# Mutating a helical minibinder against YbjN

A proline sits in a helix of YbjN, an uncharacterized *Escherichia coli* protein, with its rigid, nonpolar ring close to loops rich in acidic residues. This surface is the site for our 79-residue minibinder.

Target sequence: MTSLVVPGLDTLRQWLDDLGMSFFECDNCQALHLPHMQNFDGVFDAKIDLIDNTILFSAMAEVRPSAVLPLAADLSAINASSLTVKAFLDMQDDNLPKLVVCQSLSVMQGVTYEQFAWFVRQSEEQISMVILEANAHQLLLPTDDEGQNNVTENYFLH

Starting binder: SLTPEERREAIAERGRKLLEKLEAREGKGEEPTIPELAYYLDELAYIIRKAERNEVKEYLAGLKEVFKTLFKKYVRKNQ

Backbone model:
Amino acid sequence: MTSLVVPGLDTLRQWLDDLGMSFFECDNCQALHLPHMQNFDGVFDAKIDLIDNTILFSAMAEVRPSAVLPLAADLSAINASSLTVKAFLDMQDDNLPKLVVCQSLSVMQGVTYEQFAWFVRQSEEQISMVILEANAHQLLLPTDDEGQNNVTENYFLH
Amino acid sequence: SLTPEERREAIAERGRKLLEKLEAREGKGEEPTIPELAYYLDELAYIIRKAERNEVKEYLAGLKEVFKTLFKKYVRKNQ
């Protein structure tokens, strides 16, 4: 669809289908989860949200607690390296520390399908680069599967 | 592979041994080193990831306390 629209969730579902991009939804959230982004080691969730006329593309990875301080020291450089990426630590009392890497698109004045499609593809590239760099510096808690050696599986954790 | 109950028991035993190790060091008045604190933090993260949701609250509280100790040591080391 090439018209200018202020998208709701139904429009985002259709636009992801038009992109040929698989997604799933779960009972306890209203996000469109992207399983292909969860294949990056350490990423336990990646999704598109619609919040107050803003589309948010985010990926979340668990951070080794011993790496929280080194990661915090690096966040300024990570954020300075891109005009559009936002990376931050999410420290909640009820779970392990998380690295959140995201980009957003304001849709308050409407957007086209082509703008959404570009945003999704550009976000995938930018977010995955940050995640891969964090993994290369061993900042993320590696995916672990019940004592099995050499098994790297990305699980949706919601 | 372990059954869910066997896994819960193994995780609980691993957590108990970690707490015993921390208590033994406190009883001797020895302050853990930065590498030891990093090891304890990452071990607690493994336990938390594998534990049942209703069991993680105590382990998260322990993780916060070990992290605070690590943070204080970093501040002292960099002064």

All structures and binding changes here are predictions of a computational model, not observations. Each mutant is built on the best design so far, called the template, and compared with it. Residues belong to the binder unless marked as the target's.

## D42L/A45T/R49F/F71I

These mutations remove charges from helix 2 and an aromatic ring from helix 3. The starting binder has no reliable placement on the target, so its contacts are unknown. The mutant is predicted to associate less readily than the template. It cannot be placed either, leaving the loss unexplained.

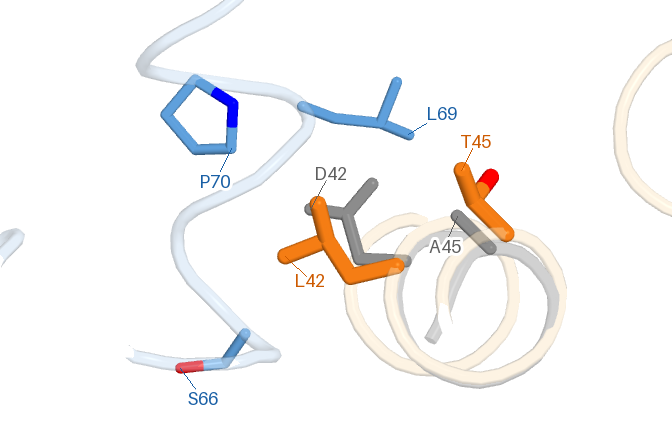
D42L/A45T near target S66, L69 and P70, with the old binder overlaid on the new pose, old side chains gray, new ones orange and target residues blue. Only one of the repeated predictions is pictured each time, with dashes for its possible hydrogen bonds; a bond that most other predictions lack is treated as absent in the text.

## R49Q

This mutation swaps a helix 2 arginine for a shorter, neutral glutamine. Carrying it, the binder is about unchanged in predicted binding. Its position remains uncertain, so we learn little about the charge.

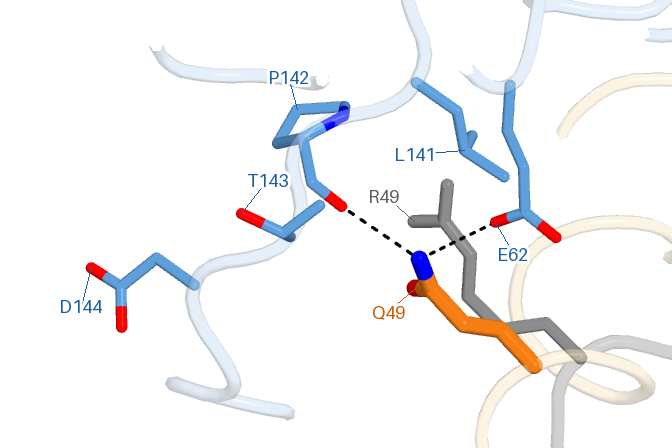
R49Q beside target E62, L141 and D144.

## A38T/D42T/R53L/F71Y

Helix 2 receives threonines and a leucine, while F71 gains a hydroxyl. The prediction is a loss of affinity. No dependable structure emerges to show why.

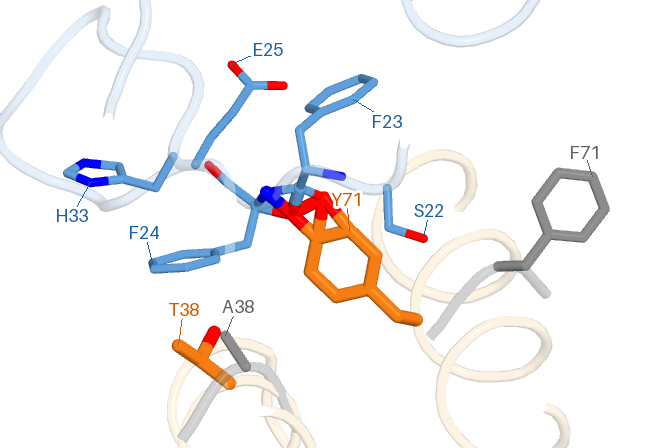
F71Y/A38T overlaid near target F23, F24 and H33.

## A45Y/K50N/K64I/F71M

Here A45 grows, a lysine leaves each of helices 2 and 3, and F71 becomes a flexible methionine. Were the binder to take these on, the modelled result would be weaker binding, again without trustworthy contacts to interpret.

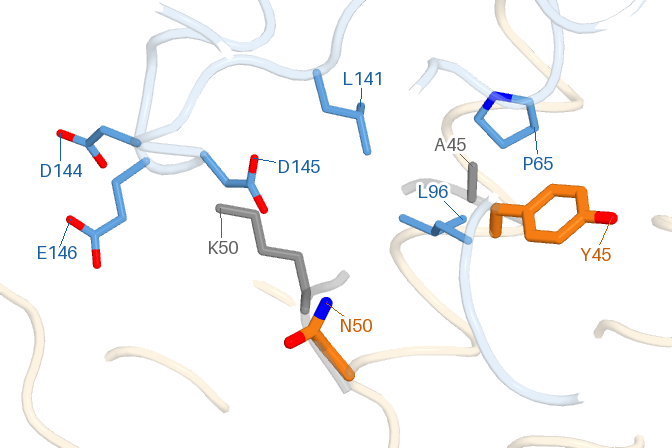
A45Y/K50N near target P65, L141 and D145.

## R49Q/Y74W

The glutamine now comes with a larger aromatic residue on helix 3. If we introduce both, predicted binding holds roughly steady. The placement is still unresolved, and the starting binder remains the template.

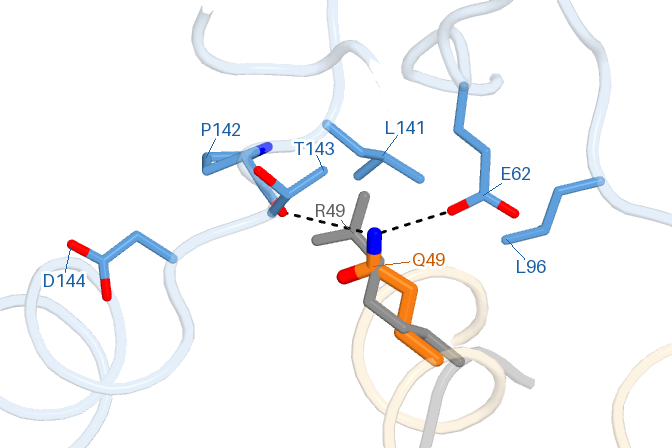
R49Q near target E62, L96 and L141.

## Y74I

The same tyrosine becomes a branched, nonpolar isoleucine. There is reason to expect slightly stronger binding. The binder now settles into a definable position, with I74 grazing target L69, although so light a touch hardly explains the gain. Y74I becomes the template.

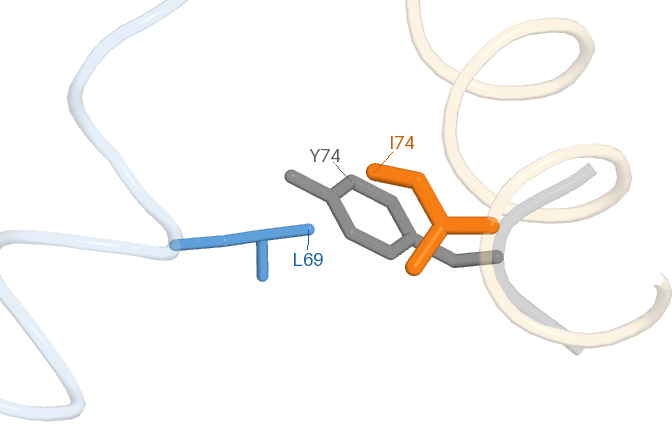
Y74I overlaid beside target L69.

## A38E/Y39F/Y46I/R49Q

On helix 2, A38, Y39 and Y46 brush target S66, F156 and L141, respectively. R49 forms a salt bridge with target E62, lies against target L141 and hydrogen-bonds to the target backbone at L141 and P142.

The mutant is predicted to associate less readily. Its placement becomes uncertain, perhaps because an otherwise light interface relies on the arginine, but no mutation is isolated.

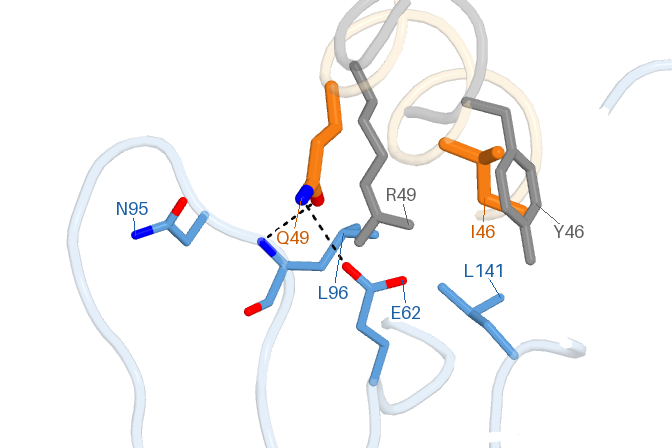
R49Q/Y46I overlaid near target E62, L96 and L141.

## R14K/R49Q

R14, on helix 1, has no lasting target contact, while R49 pairs with target E62. With both replaced, the binder is impaired in predicted binding and loses its defined position. R49Q, shared with the previous mutant, is the likelier cause on this template.

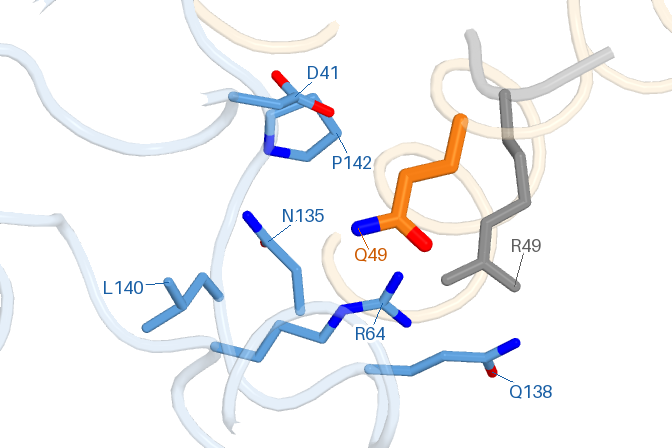
R49Q overlaid near target R64, L140 and P142.

## E65K/I74Y

On helix 3, we reverse the charge of E65, which has no regular target partner, and restore tyrosine where I74 grazes target L69. The prediction is a large affinity gain, and this mutant becomes the template.

The binder shifts. Y74 rests on target S66 and hydrogen-bonds to its backbone, R53 forms a salt bridge with target E62, and F67 replaces L63 against target P65. L60 leaves target D94 and N95.

Notice that this design differs from the start only by E65K, which points to that mutation as the source of the gain. Yet K65 has no regular partner either. It may act through longer-range attraction to this acidic surface.

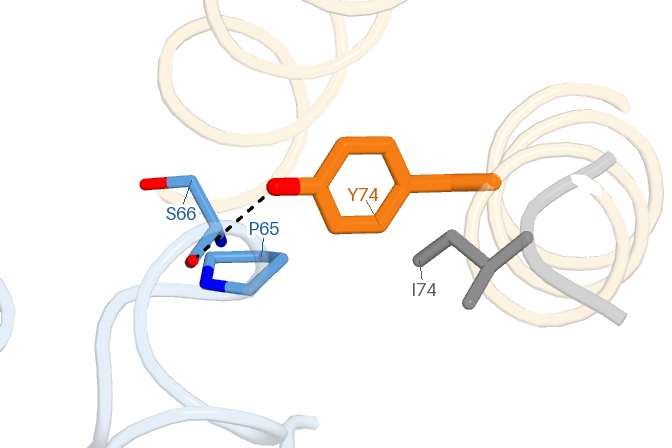
I74Y overlaid beside target P65 and S66.

## G15A/G27D/Y46I/R49Q

The helix 1 glycines make no lasting contacts, Y46 skims target L141, T143 and D144, and R49 holds target E62 and the nearby backbone. Were the binder to adopt these mutations, predicted binding would hardly change, so the template stays.

I46 and Q49 both lie against target L141, Q49 hydrogen-bonds to target E62, and K50 gains a salt bridge to target D145. These may offset the lost arginine contacts.

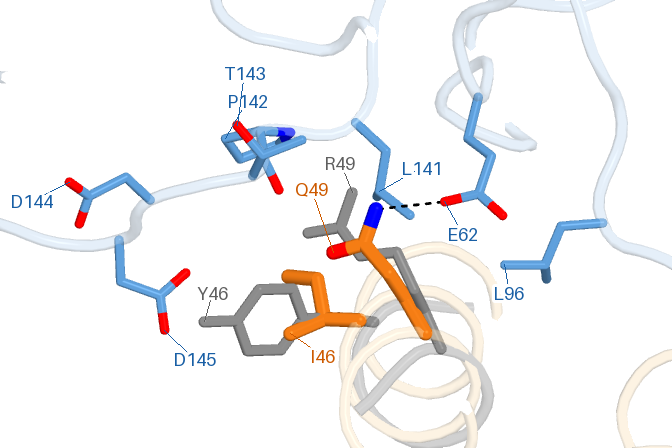
R49Q/Y46I with target E62, L141 and D145.

## A38Y/F71L/Y74M/N78Y

A38 brushes target S66, and Y74 bonds to that residue's backbone. F71 nestles against target P65, V68 and M91, while N78 meets target L69. If we mutate all four, the model shows far looser binding.

The binder shifts, and D42 slips off target R64. Y38 and Y78 still reach their predecessors' partners, but L71 retains only target M91, and M74 moves to target P65 without the hydrogen bond. Losing the aromatic rings at 71 and 74 plausibly contributes.

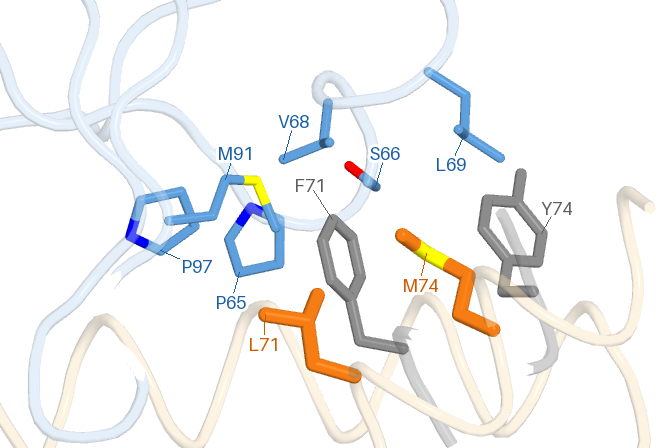
F71L/Y74M with target P65, S66, V68 and M91.

## R7T/D42V/R49F/R53M

R7 on helix 1 just reaches target E146. D42 forms a salt bridge with target R64 and hydrogen bonds with target S66, while R49 and R53 pair with target E62. We can expect these mutations to make binding far weaker. No reliable placement survives, probably because nonpolar side chains cannot satisfy those charged partners, though individual costs cannot be separated.

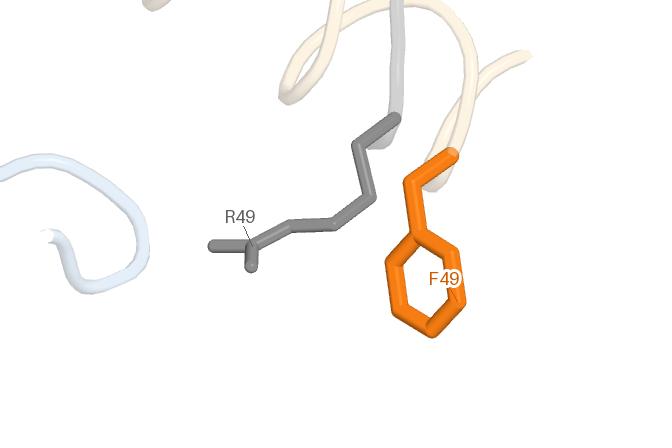
R49F in overlay, with no target residue close enough to draw.

## F67L/T69E/K73I/N78L

Along helix 3, F67 contacts target P65, L96 and P97, and N78 meets target L69. T69 and K73 have no lasting partners. This mutant is predicted to associate more readily, and all four mutations enter the template.

L67 keeps target P65, and L78 offers target L69 a nonpolar neighbor in place of an amide. R49 and R53 gain salt bridges to target D144, and K64 bonds to the backbone of target D94. The leucine pairing is an appealing explanation, but it is not tested alone.

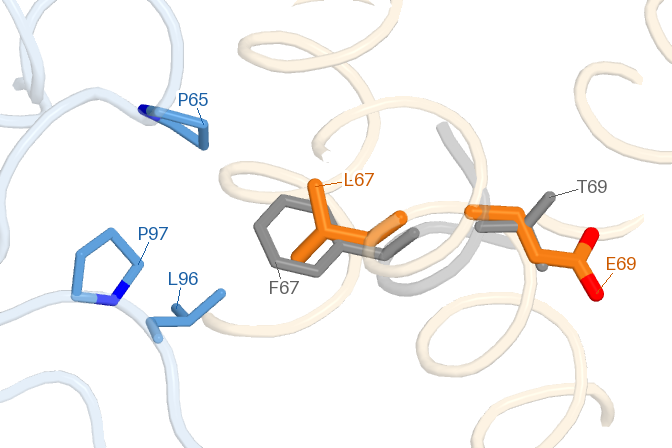
F67L/T69E with target P65, L96 and P97.

## K50E

K50, on helix 2, lightly touches target D144. With its charge reversed, the binder is essentially unchanged in predicted binding, and the template stays.

E50 lies near the like charge of target D145, and the arginine bridges to target D144 disappear. New contacts, including a salt bridge from R7 to target D145, may compensate.

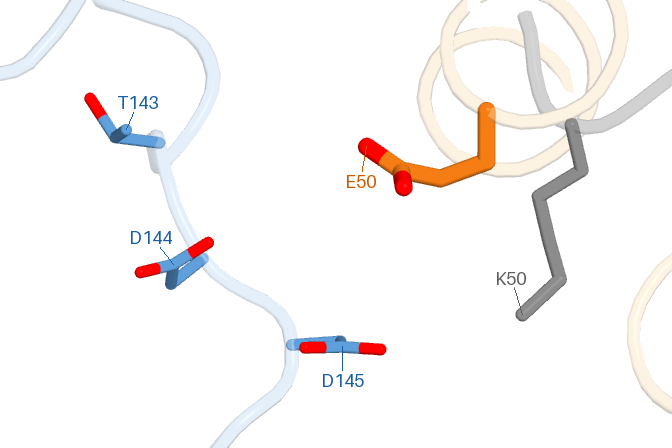
K50E beside target T143, D144 and D145.

## R7I/A38E/R49Q/E69I

R7 now pairs with target E146, and R49 with target E62 and D144. A38 grazes target S66, while E69 has no regular partner. Predicted affinity is about level with the template, which we keep.

I7 loses contact, but E38 settles against target S66. Q49 hydrogen-bonds to target E62 and touches target L141, suggesting again that glutamine can do part of arginine's job.

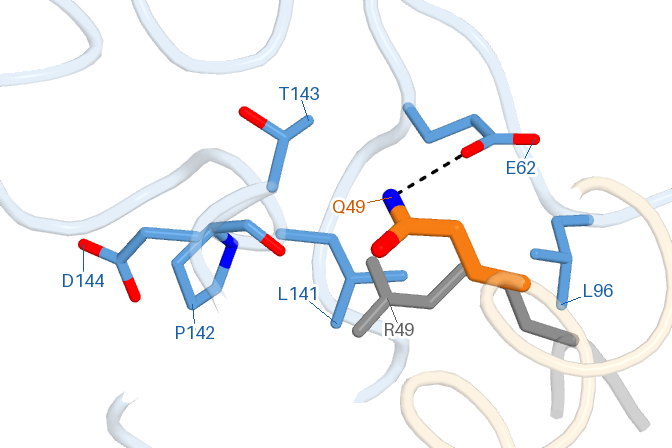
R49Q with target E62, L141 and D144.

## G29W/A38E/Y46F/R49Q

A38E and R49Q return, joined by mutations at G29, a loop residue without steady contacts, and Y46, which rests on target D144. Were the binder to take these on, it would be expected to lose a little affinity.

W29 finds no partner, and F46 lies against target D145 and G147. Elsewhere, K68 loses its salt bridge to target D94 and F71 leaves target M91, which may account for the small cost.

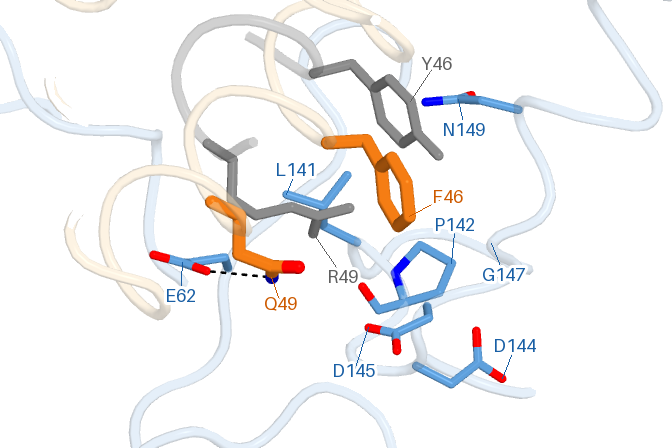
R49Q/Y46F with target E62, L141, D145 and G147.

## R53K/V75I

Both mutations are conservative. R53 bridges target E62 and D144, and V75, on helix 3, sits against target L69. If we introduce the pair, computed binding stays about the same, and we keep the template.

I75 preserves its contact, while K53 only skims target D144 and E146. The R53 bridges thus seem dispensable here, or are balanced by new contacts such as R14 with target N150 and V151.

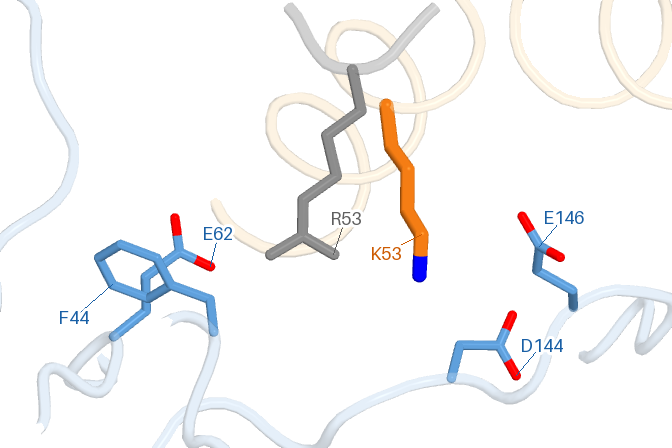
R53K with target F44, E62, D144 and E146.

## R7H/A38S/F71Y/Y74T

R7 pairs with target E146, A38 and Y74 meet target S66, and F71 covers target P65, V68 and M91. There is reason to expect far weaker binding from this mutant.

S38 still brushes target S66, but H7 and T74 lose contact, and Y71 keeps only target V68. A hydroxyl may suit that nonpolar patch poorly, and threonine appears too short to stand in for Y74. Neither effect is isolated.

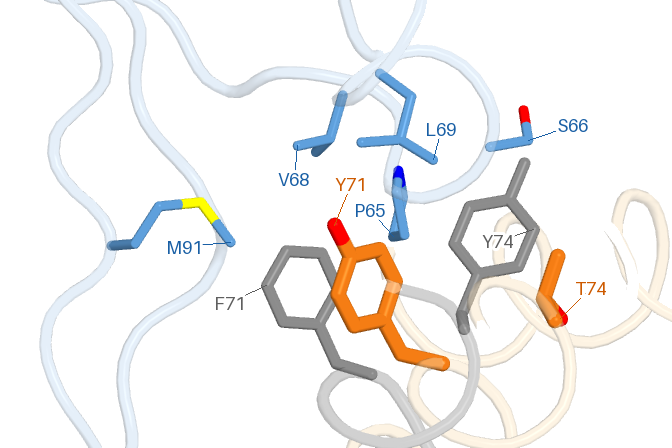
F71Y/Y74T with target P65, S66, V68 and M91.

## F71W

This single mutation enlarges the ring that lies on target P65, V68 and M91. The mutant is predicted to associate less readily than the template.

W71 keeps target P65 and V68 but misses target M91, and the neighboring L67 and K68 lose contacts. Tryptophan probably fits the shape of this patch less well than phenylalanine does.

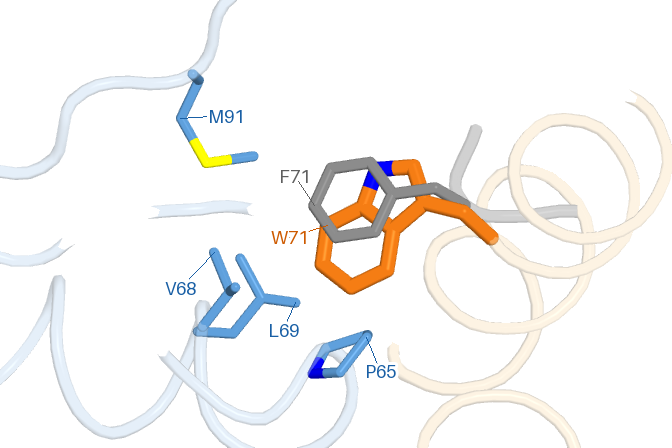
F71W with target P65, V68, L69 and M91.

## What YbjN wants from a binder

The best design carries E65K/F67L/T69E/K73I/N78L. It has a confidently modelled interface and is predicted to bind far better than the start.

Final binder: SLTPEERREAIAERGRKLLEKLEAREGKGEEPTIPELAYYLDELAYIIRKAERNEVKEYLAGLKKVLKELFKIYVRKLQ

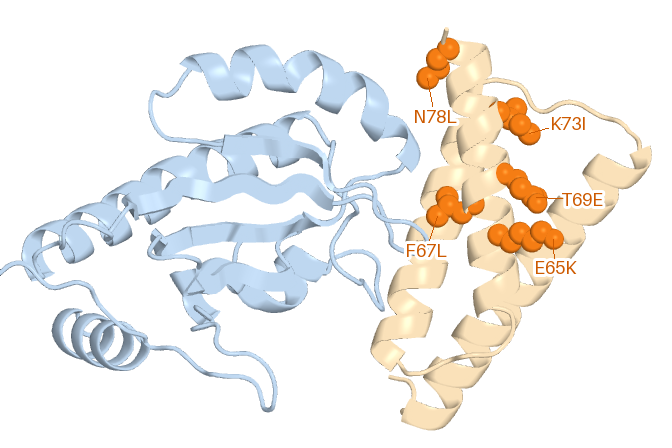
The final complex, with the target pale blue, the binder pale orange and side chains that differ from the start as orange spheres.

The predictions favor a nonpolar cover for target P65, supplied by L41, A45, L67 and F71, with I48 on target L96 and V75 and L78 on target L69. Phenylalanine is preferred at 71: every mutant replacing it fares worse, although only F71W tests the position alone. Y74 contributes a hydrogen bond to target S66, but isoleucine does slightly better in the starting binder, so its value may depend on context.

Around this center, the predictions favor complementary charges. D42 meets target R64 and S66, R49 and R53 face target E62 and D144, and K64 and K68 reach target D94. Glutamine at 49 and lysine at 53 can be tolerated, though neither appears in an improved mutant. Lysine is favored over glutamate at 65 even without a steady contact.

The predictions argue against resizing F71 and, less certainly because the mutations come in groups, against putting nonpolar residues at 42, 49 and 53.